Biochemist: The target is the UPF0102 protein EYP82_06260 from Aquificota: MNKRKIGIQKENLAVNYLKNKGYKIIKQNFYTKYGEIDIIAKNKDTLVFIEVRSKSYNKFGTPEETINKTKQRKIINTAKIFLKNYNLDFEEIRFDVIAIFEENINHIENAFHLE

The starting antibody Fv, numbered sequentially along each chain, is: VH: QVQLQESGAELVRPGASVKLSCKASGYTLDDAHVNWVKQRPGQGLEWIGNILVLFDMINYNQKFKDKATLTVDKSSNTAYIQLSSPTSEDSAVYYCTRSFNGIIYWGQGTTLTVSA VL: DIQLTQSPALMSASPGEKVTMTCSASSSVSSRYWYQQKPRSSPKPWIYLASPLQSGVPARFSGSGSGTSYSLTISSMEAEDAATYYCQQYKSGLLTFGGGTKLELK

Here is the predicted structure of the unmutated complex.
């Protein structure tokens, strides 16, 4: 199974997980020249920008699914463009990571913010 | 826990600009709208505006567009509302409010009195 | 701009009575908040959509409705429920409050 098919399967798992937790999916795979956001969803009045990742190996560890500062900036700038182009009602924003290992989901809320 | 501590009561003369503060305890001030709400004695709640500083987004109720200026100082984790050219119509309690992790917090309110 | 009209402006209820108050919007809204305010206190978040917003809100409170009309219901009035209730919504970054419904104990 190639990386694209695996990525689609993991994104679908993340979407189903989010829907089961009561999130409303607003947009998937939002692309700009500055970057991409895998899932944009809303949970009550929180607008959540979500990066979906898989763990590639290392059972102990840490998978360290942290997102480096360069990627964080790309996600935030992409979110700014999304908000300029979409008129959505929300009270707060959040940047999350959904890390998937096989079919196990680790949802990290407030995974980063850039100051 | 997030708490919103507003500045103390103010008594000002007409025309003297005034700036009220709302200090948040926490580390995430800039990722939510900070709203300001006015309530005159015996009256209902009026929304003044909000600010989401992370994205430089500021919205004003049209009624208050020329009256209020909203800012946030990230270093002190404090939101401000400045009222220009106050009149007796501006005498009210001013509340700040924001959401954190889906919970809505309100400050205790600041009473502003503009002397006649 | 969305206008919110609350009715009634003033009502009374005896202990045990069912209480219903309404909020009508000039256009369809998706976010539907209710706040409770007692004298000399800041408003408290009370209901979001159909459910109490926080665990400190008694289960006898509920919200209902959709589109342009929604309501707050108290299944059985208690003395502590006497207060002023405000509906609130937001759309396009703008918030609007209703004029309030003052609920008195009869």

Structural biologist: Every structure and effect here comes from a computer model of the interface, not from measurement.

Biochemist: VL L95 has no steady contact with the target. Would L to W at position 95 be worth keeping?

Structural biologist: Not especially; predicted binding barely changes. The tryptophan packs and hydrogen-bonds against target E91, but that apparently adds little, so the starting design remains the parent sequence.

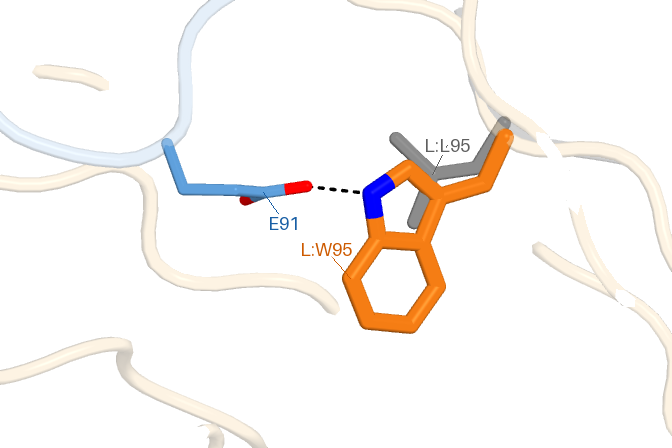
VL L to W at position 95 beside target E91, with the old side chain gray, the new one orange and target residues blue. The close-ups each come from a single predicted structure, whose polar contacts are dashed; the text counts only contacts that most of the models share.

Biochemist: VH L52 packs against target F90. Would L to R at position 52 be a step backward?

Structural biologist: Yes, predicted binding worsens sharply, and the model cannot place the antibody with confidence. A long, charged side chain probably makes a poor substitute for leucine against that aromatic ring.

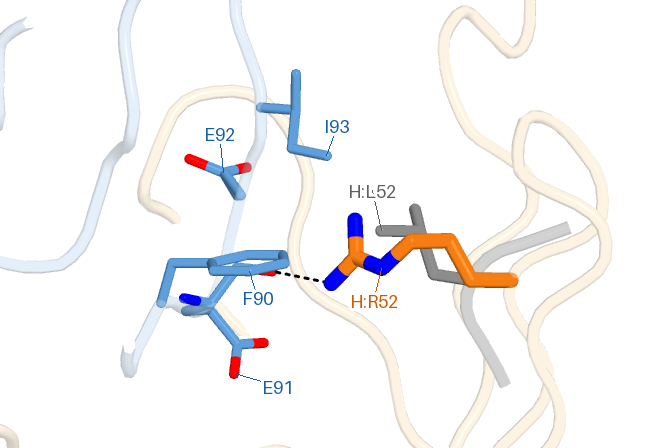
VH L to R at position 52, with target F90, E91, E92 and I93.

Biochemist: Take L to F at position 54 and F to V at position 100 in VH, with L to S at position 95 in VL. L54 rests on target I93, F100 grazes target E92, and L95 has no stable partner. What happens to the strength of the complex?

Structural biologist: It is predicted to weaken greatly, with no reliable pose. Phenylalanine might crowd I93, but the three mutations cannot be judged separately.

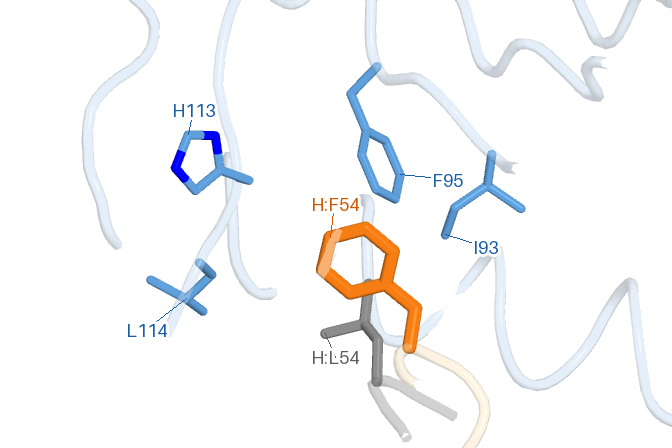
VH L to F at position 54, laid onto the parent's pose, with target I93, F95, H113 and L114.

Biochemist: Consider A to R at position 32 and S to N at position 99 in VH, plus Y to H at position 48 in VL. A32 packs against target E92, S99 hydrogen-bonds to it, and Y48 lies on target K44 and D45, bonding to the latter. Would these raise or lower binding?

Structural biologist: Lower it steeply, by the prediction, and no convincing complex emerges. Arginine may be too large for the space near E92, though any of the mutations could be responsible.

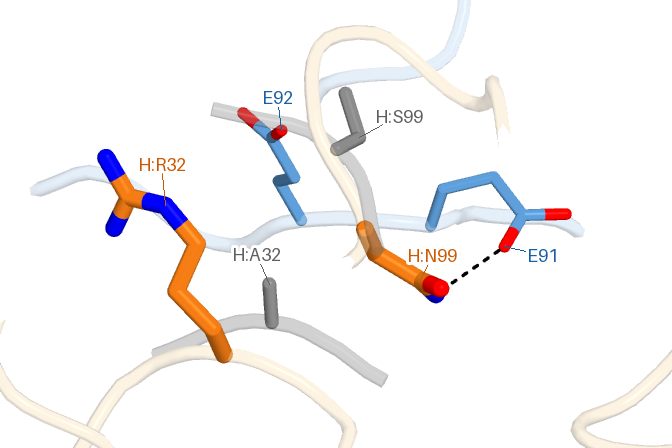
VH S to N at position 99 and A to R at position 32, with target E91 and E92.

Biochemist: VH D31 packs against target I93 and pairs with its backbone, while the backbone of VH G102 bonds to target E92. Could D to N at position 31 with G to Y at position 102 boost binding?

Structural biologist: Yes, predicted binding rises, and this becomes the parent sequence. N31 keeps the pairing and bonds further to the I93 backbone. Y102 hydrogen-bonds to target N43 and R94 and packs against N43, K44 and T46, although VH S99 loses its bond to E92. A ring with a hydroxyl plausibly suits that polar surface, but the credit belongs to the pair.

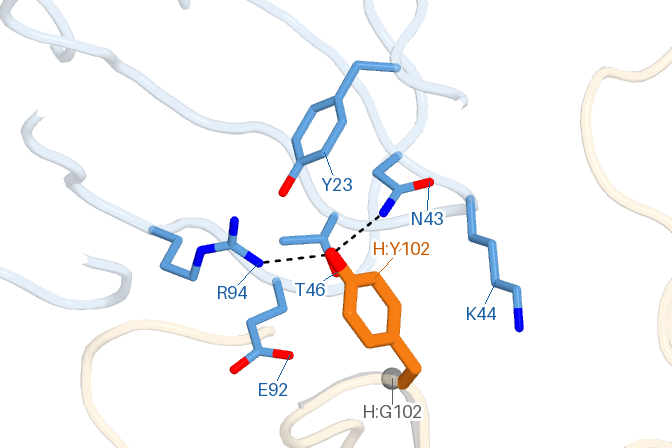
VH G to Y at position 102, with target Y23, N43, K44, T46, E92 and R94.

Biochemist: VH F55 sits against target I76, A79, K80, L83 and I93, and VH F100 only brushes E92. Is F to Y at position 55 with F to H at position 100 worth adopting?

Structural biologist: No, predicted binding declines. H100 hardly engages the target. Y55 bonds to the K80 backbone and still touches K80 and L83, but leaves I76, A79 and I93. Its hydroxyl may be unwelcome in that largely hydrophobic patch.

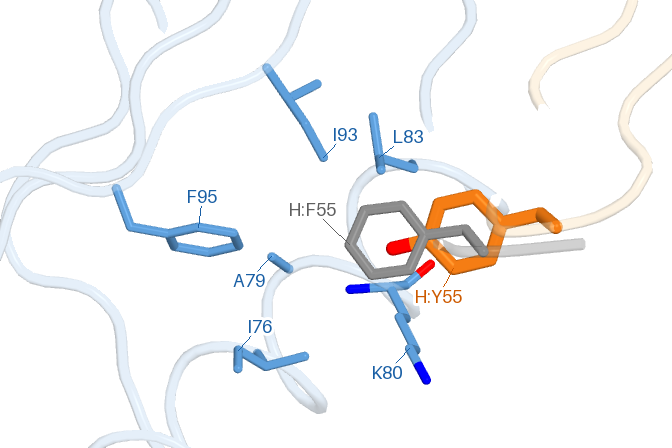
VH F to Y at position 55, with target I76, A79, K80, L83, I93 and F95.

Biochemist: VH H33 packs against target F90 and hydrogen-bonds with the backbones of F90 and E91. Would H to R at position 33 set the binder back?

Structural biologist: No, it is a predicted step forward, and the new parent sequence. Arginine keeps those interactions, packs against E91 and reaches the backbone of target L88, while some neighboring contacts shift. Its length and hydrogen-bond donors probably suit the carbonyls of this target loop.

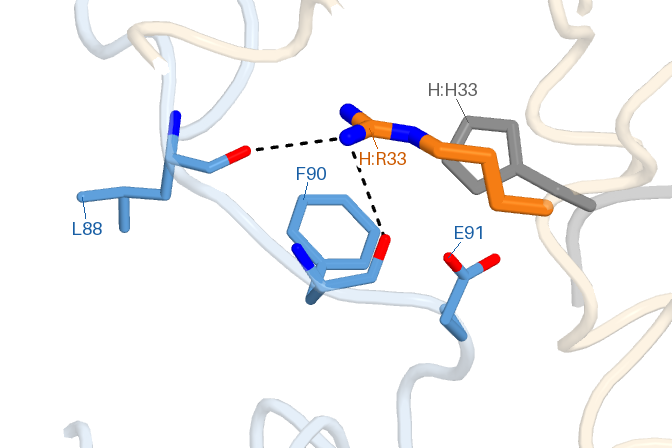
VH H to R at position 33, with target L88, F90 and E91.

Biochemist: VH A32 now barely meets target E91 and E92, and the backbone of VL G93 bonds to target D89. How do A to F at position 32 and G to N at position 93 affect the complex?

Structural biologist: They weaken it greatly in the model. N93 adds a bond to the target's L88 backbone and F32 packs against E92, but VH R33 loses its packing on E91 and VH N35 its bond there. The ring may be displacing its neighbors, though this variant cannot separate the mutations.

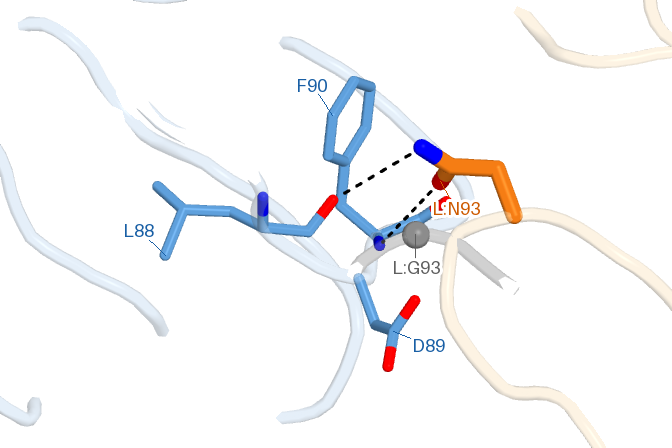
VL G to N at position 93, with target L88, D89 and F90.

Biochemist: VH N31 packs and bonds with target I93, and VH Y102 spans target N43, K44, T46 and R94. Should N to V at position 31 with Y to T at position 102 move binding up or down?

Structural biologist: Far down, the prediction says. V31 retains only the backbone pairing, and T102 touches only K44. Threonine seems too short to cover the tyrosine's surface, and valine has no side-chain hydrogen bond to offer.

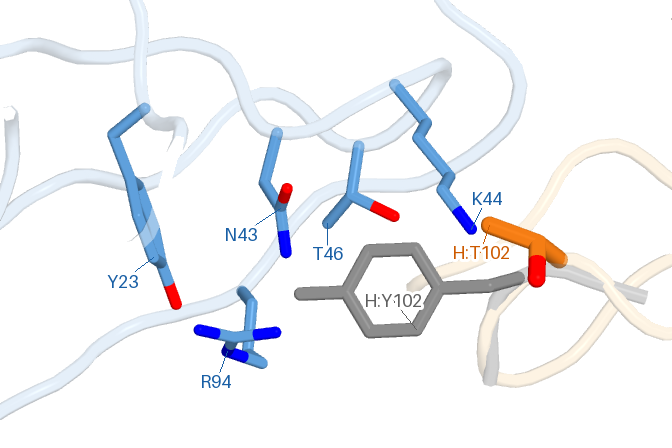
VH Y to T at position 102, with target Y23, N43, K44, T46 and R94.

Biochemist: Could A to F at position 32 of VH, where alanine just skims target E91 and E92, boost binding on its own?

Structural biologist: No, it is expected to cut binding drastically, and the model settles on no trustworthy pose. So this mutation is damaging by itself. A residue with little contact can apparently still lack room to grow.

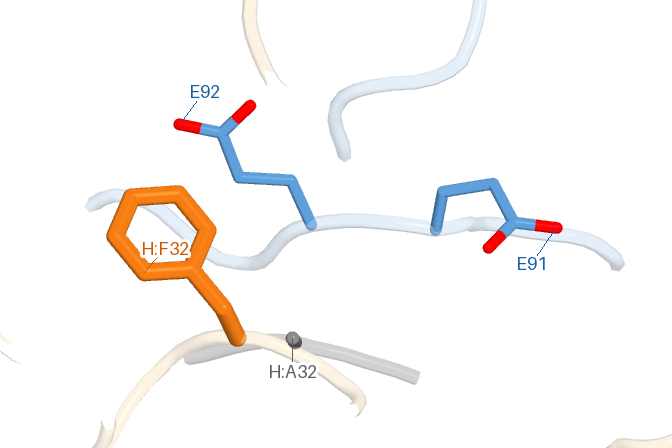
VH A to F at position 32, with target E91 and E92.

Biochemist: Would A to H at position 32 of VH, the same alanine, be worth having with S to N at position 92 of VL, whose backbone bonds to target D89?

Structural biologist: No, predicted binding falls a long way, leaving the pose uncertain. I suspect the histidine, since every variant so far with a larger residue at 32 fares badly.

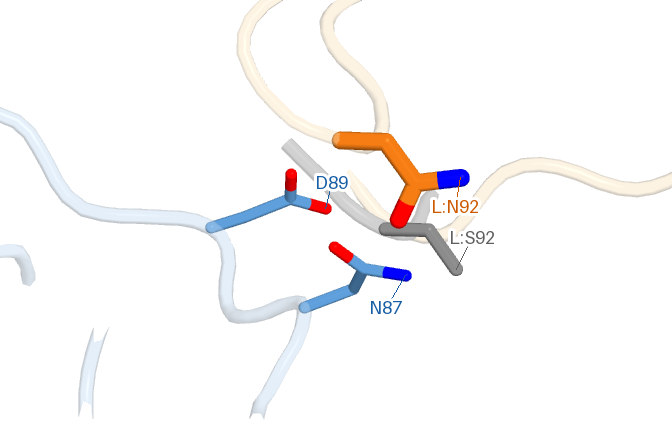
VL S to N at position 92, with target N87 and D89.

Biochemist: Take L to I at position 54 in VH, with Y to T at position 90 and G to N at position 93 in VL. L54 packs against target I93, F95 and L114. Y90 touches target D89 and E91, bonding to E91 and the F90 backbone, and G93 bonds to D89. Is that a step backward?

Structural biologist: No, the model favors it, and it becomes the parent sequence. I54 keeps the same hydrophobic partners, while T90 touches only D89. N93 holds on to D89 and adds bonds to the L88 and F90 backbones. Elsewhere, VH Y102 gains a bond to target Y23, and VL S92 to target N87. The smaller threonine may let asparagine reach the loop, but no mutation is isolated.

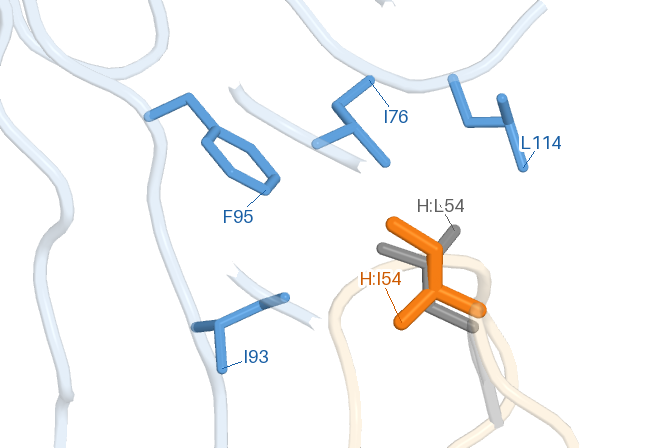
VH L to I at position 54, with target I76, I93, F95 and L114.

Biochemist: VL L95 now grazes target E91. What does L to K at position 95 do to the complex?

Structural biologist: Nothing notable is predicted, so the parent sequence stays. Lysine forms a salt bridge with E91, but VH Y102 loses target Y23 and VL Y33 its packing on target D45. As with tryptophan, reaching E91 from here seems to earn little.

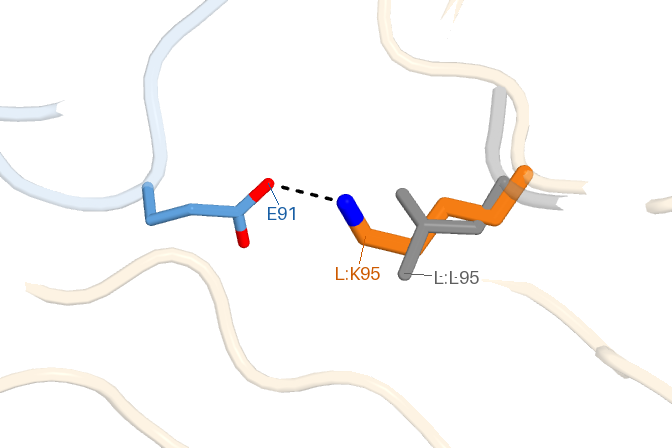
VL L to K at position 95, with target E91.

Biochemist: Consider D to H at position 30 and R to I at position 33 in VH, with K to R at position 91 in VL. D30 brushes target L114, K91 brushes target D89, and R33 grips target F90 and E91. Is binding raised or lowered?

Structural biologist: Lowered, according to the model. H30 and R91 remain peripheral. I33 packs against target F90, E92 and I93 but makes no hydrogen bonds, and VH N31 loses its pairing with I93. That loss of backbone recognition is the likeliest cause.

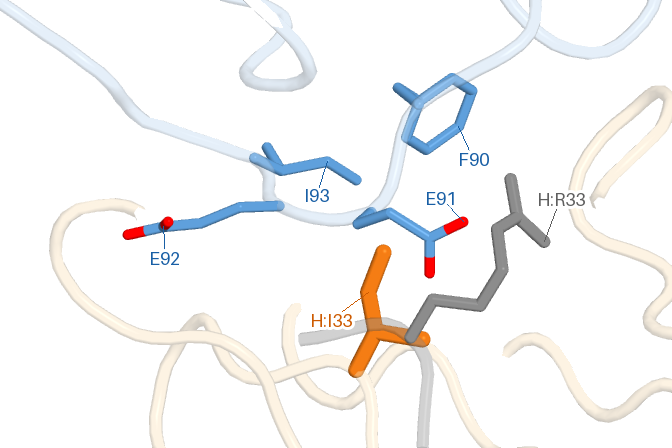
VH R to I at position 33, with target F90, E91, E92 and I93.

Biochemist: VH S99 packs against target E91, VH F100 skims target E92 and N110, and VL S92 bonds to target N87 and D89. Could S to A at position 99, F to H at position 100 and S to N at position 92 boost binding?

Structural biologist: No, predicted binding stays level, and they are not kept. A99 and N92 preserve the old contacts, with N92 also packing against N87. H100 bonds to E92, while VH Y102 loses Y23. These substitutions seem tolerated together.

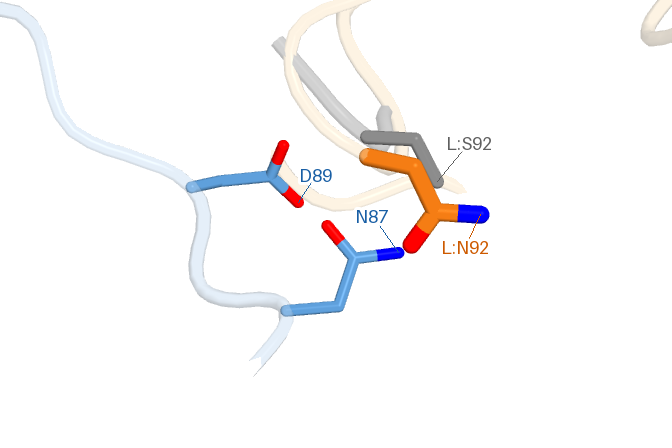
VL S to N at position 92, with target N87 and D89.

Biochemist: VH I54 nestles against target I93, F95 and L114. Would I to N at position 54 be worth keeping?

Structural biologist: No, computed binding declines. Asparagine retains only L114, and VH F55 shifts from target I76 toward I93 and F95. A polar amide probably cannot replace an aliphatic side chain on this greasy surface.

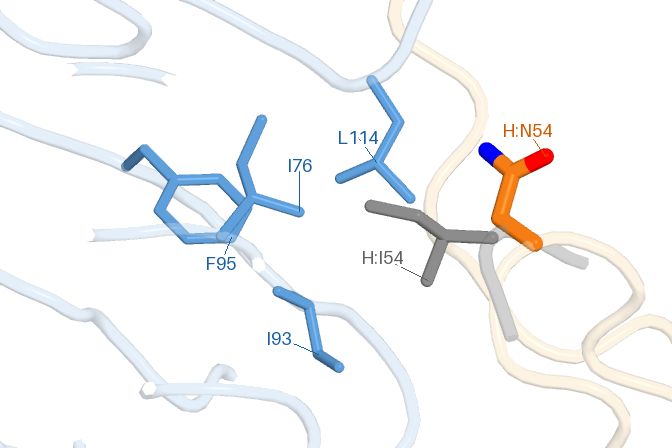
VH I to N at position 54, with target I76, I93, F95 and L114.

Biochemist: Take S to D at position 99 in VH, with S to F at position 92 and N to H at position 93 in VL. S99 touches target E91, while S92 and N93 bond along the target loop from N87 to F90. Would the binder lose ground?

Structural biologist: Yes, a great deal in the prediction, with no dependable pose. Aspartate could repel E91, and the rings could crowd the loop, but the blame cannot be assigned.

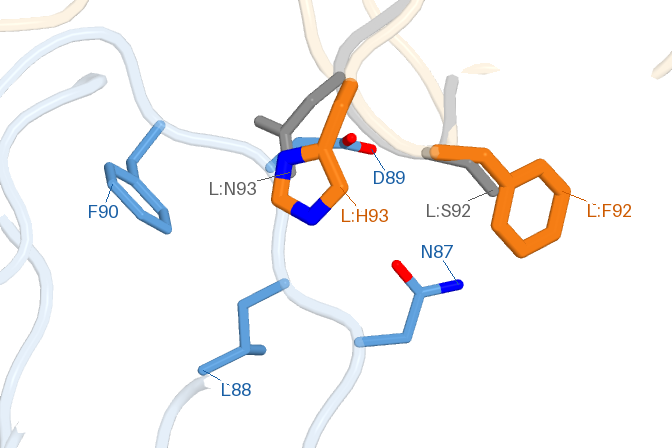
VL N to H at position 93 and S to F at position 92, laid onto the parent's pose, with target N87, L88, D89 and F90.

Biochemist: In this parent sequence, VH F55 lies on target I76, A79, K80 and L83, and VH F100 skims E92 and N110. What do F to Y at position 55 and F to H at position 100 do here?

Structural biologist: They greatly weaken the modelled complex, even though H100 bonds to E92 and VH R98 gains a salt bridge there. Y55 moves off I76 and A79 toward target K84, and VH N31 and I54 stop packing against target I93. Since H100 also appears in a neutral variant, tyrosine is the stronger suspect.

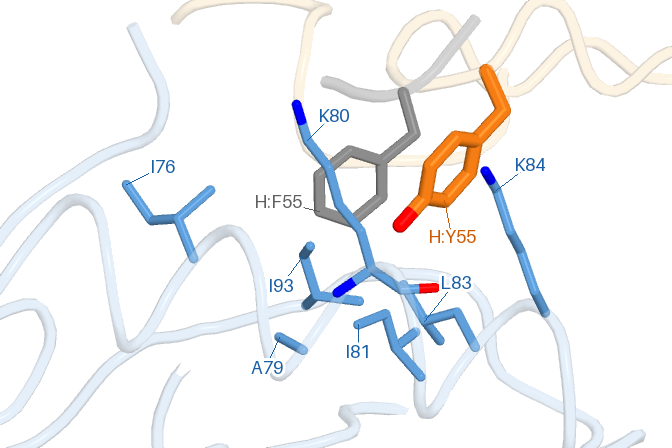
VH F to Y at position 55, with target I76, A79, K80, I81, L83, K84 and I93.

Biochemist: Which design is best overall?

Structural biologist: The one carrying N31, R33, I54 and Y102 in VH, with T90 and N93 in VL. Its interface is confidently modelled, and its predicted binding is far better than at the start: VH: QVQLQESGAELVRPGASVKLSCKASGYTLDNARVNWVKQRPGQGLEWIGNILVIFDMINYNQKFKDKATLTVDKSSNTAYIQLSSPTSEDSAVYYCTRSFNYIIYWGQGTTLTVSA VL: DIQLTQSPALMSASPGEKVTMTCSASSSVSSRYWYQQKPRSSPKPWIYLASPLQSGVPARFSGSGSGTSYSLTISSMEAEDAATYYCQQTKSNLLTFGGGTKLELK

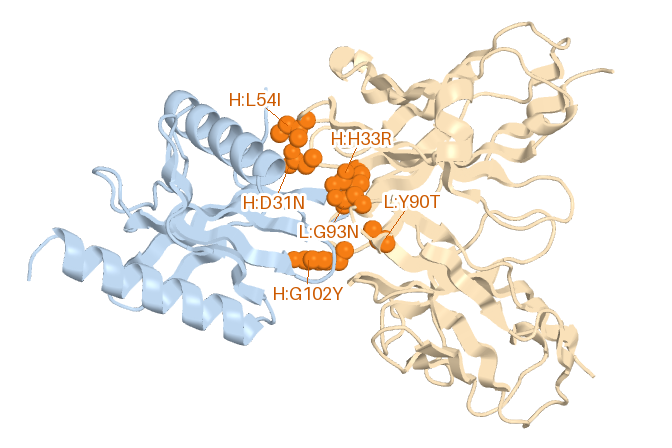
The whole final complex, with the target pale blue, the binder pale orange and side chains that differ from the start as orange spheres.

Biochemist: What does this target want from a binder?

Structural biologist: The predictions favor hydrogen bonds along the target's N87 to I93 stretch, many of them to its backbone, from VH N31, R33 and N101 and VL S92 and N93. Alongside, they favor hydrophobic side chains: VH L52 on target F90, VH I54 on I93, F95 and L114, and VH F55 on the helix from I76 to L83. Tyrosines suit the polar flank, with VH Y102 at target N43 and R94, and VL Y33 and Y48 at D45.

They favor keeping VH position 32 small and avoiding charge at VH 52, polar groups at VH 54 and probably a hydroxyl at VH 55. Variants that shorten VH R33 or Y102 also fare worse, though each carries other mutations. Extra contacts with target E91 from VL position 95, even a salt bridge, bring no predicted gain.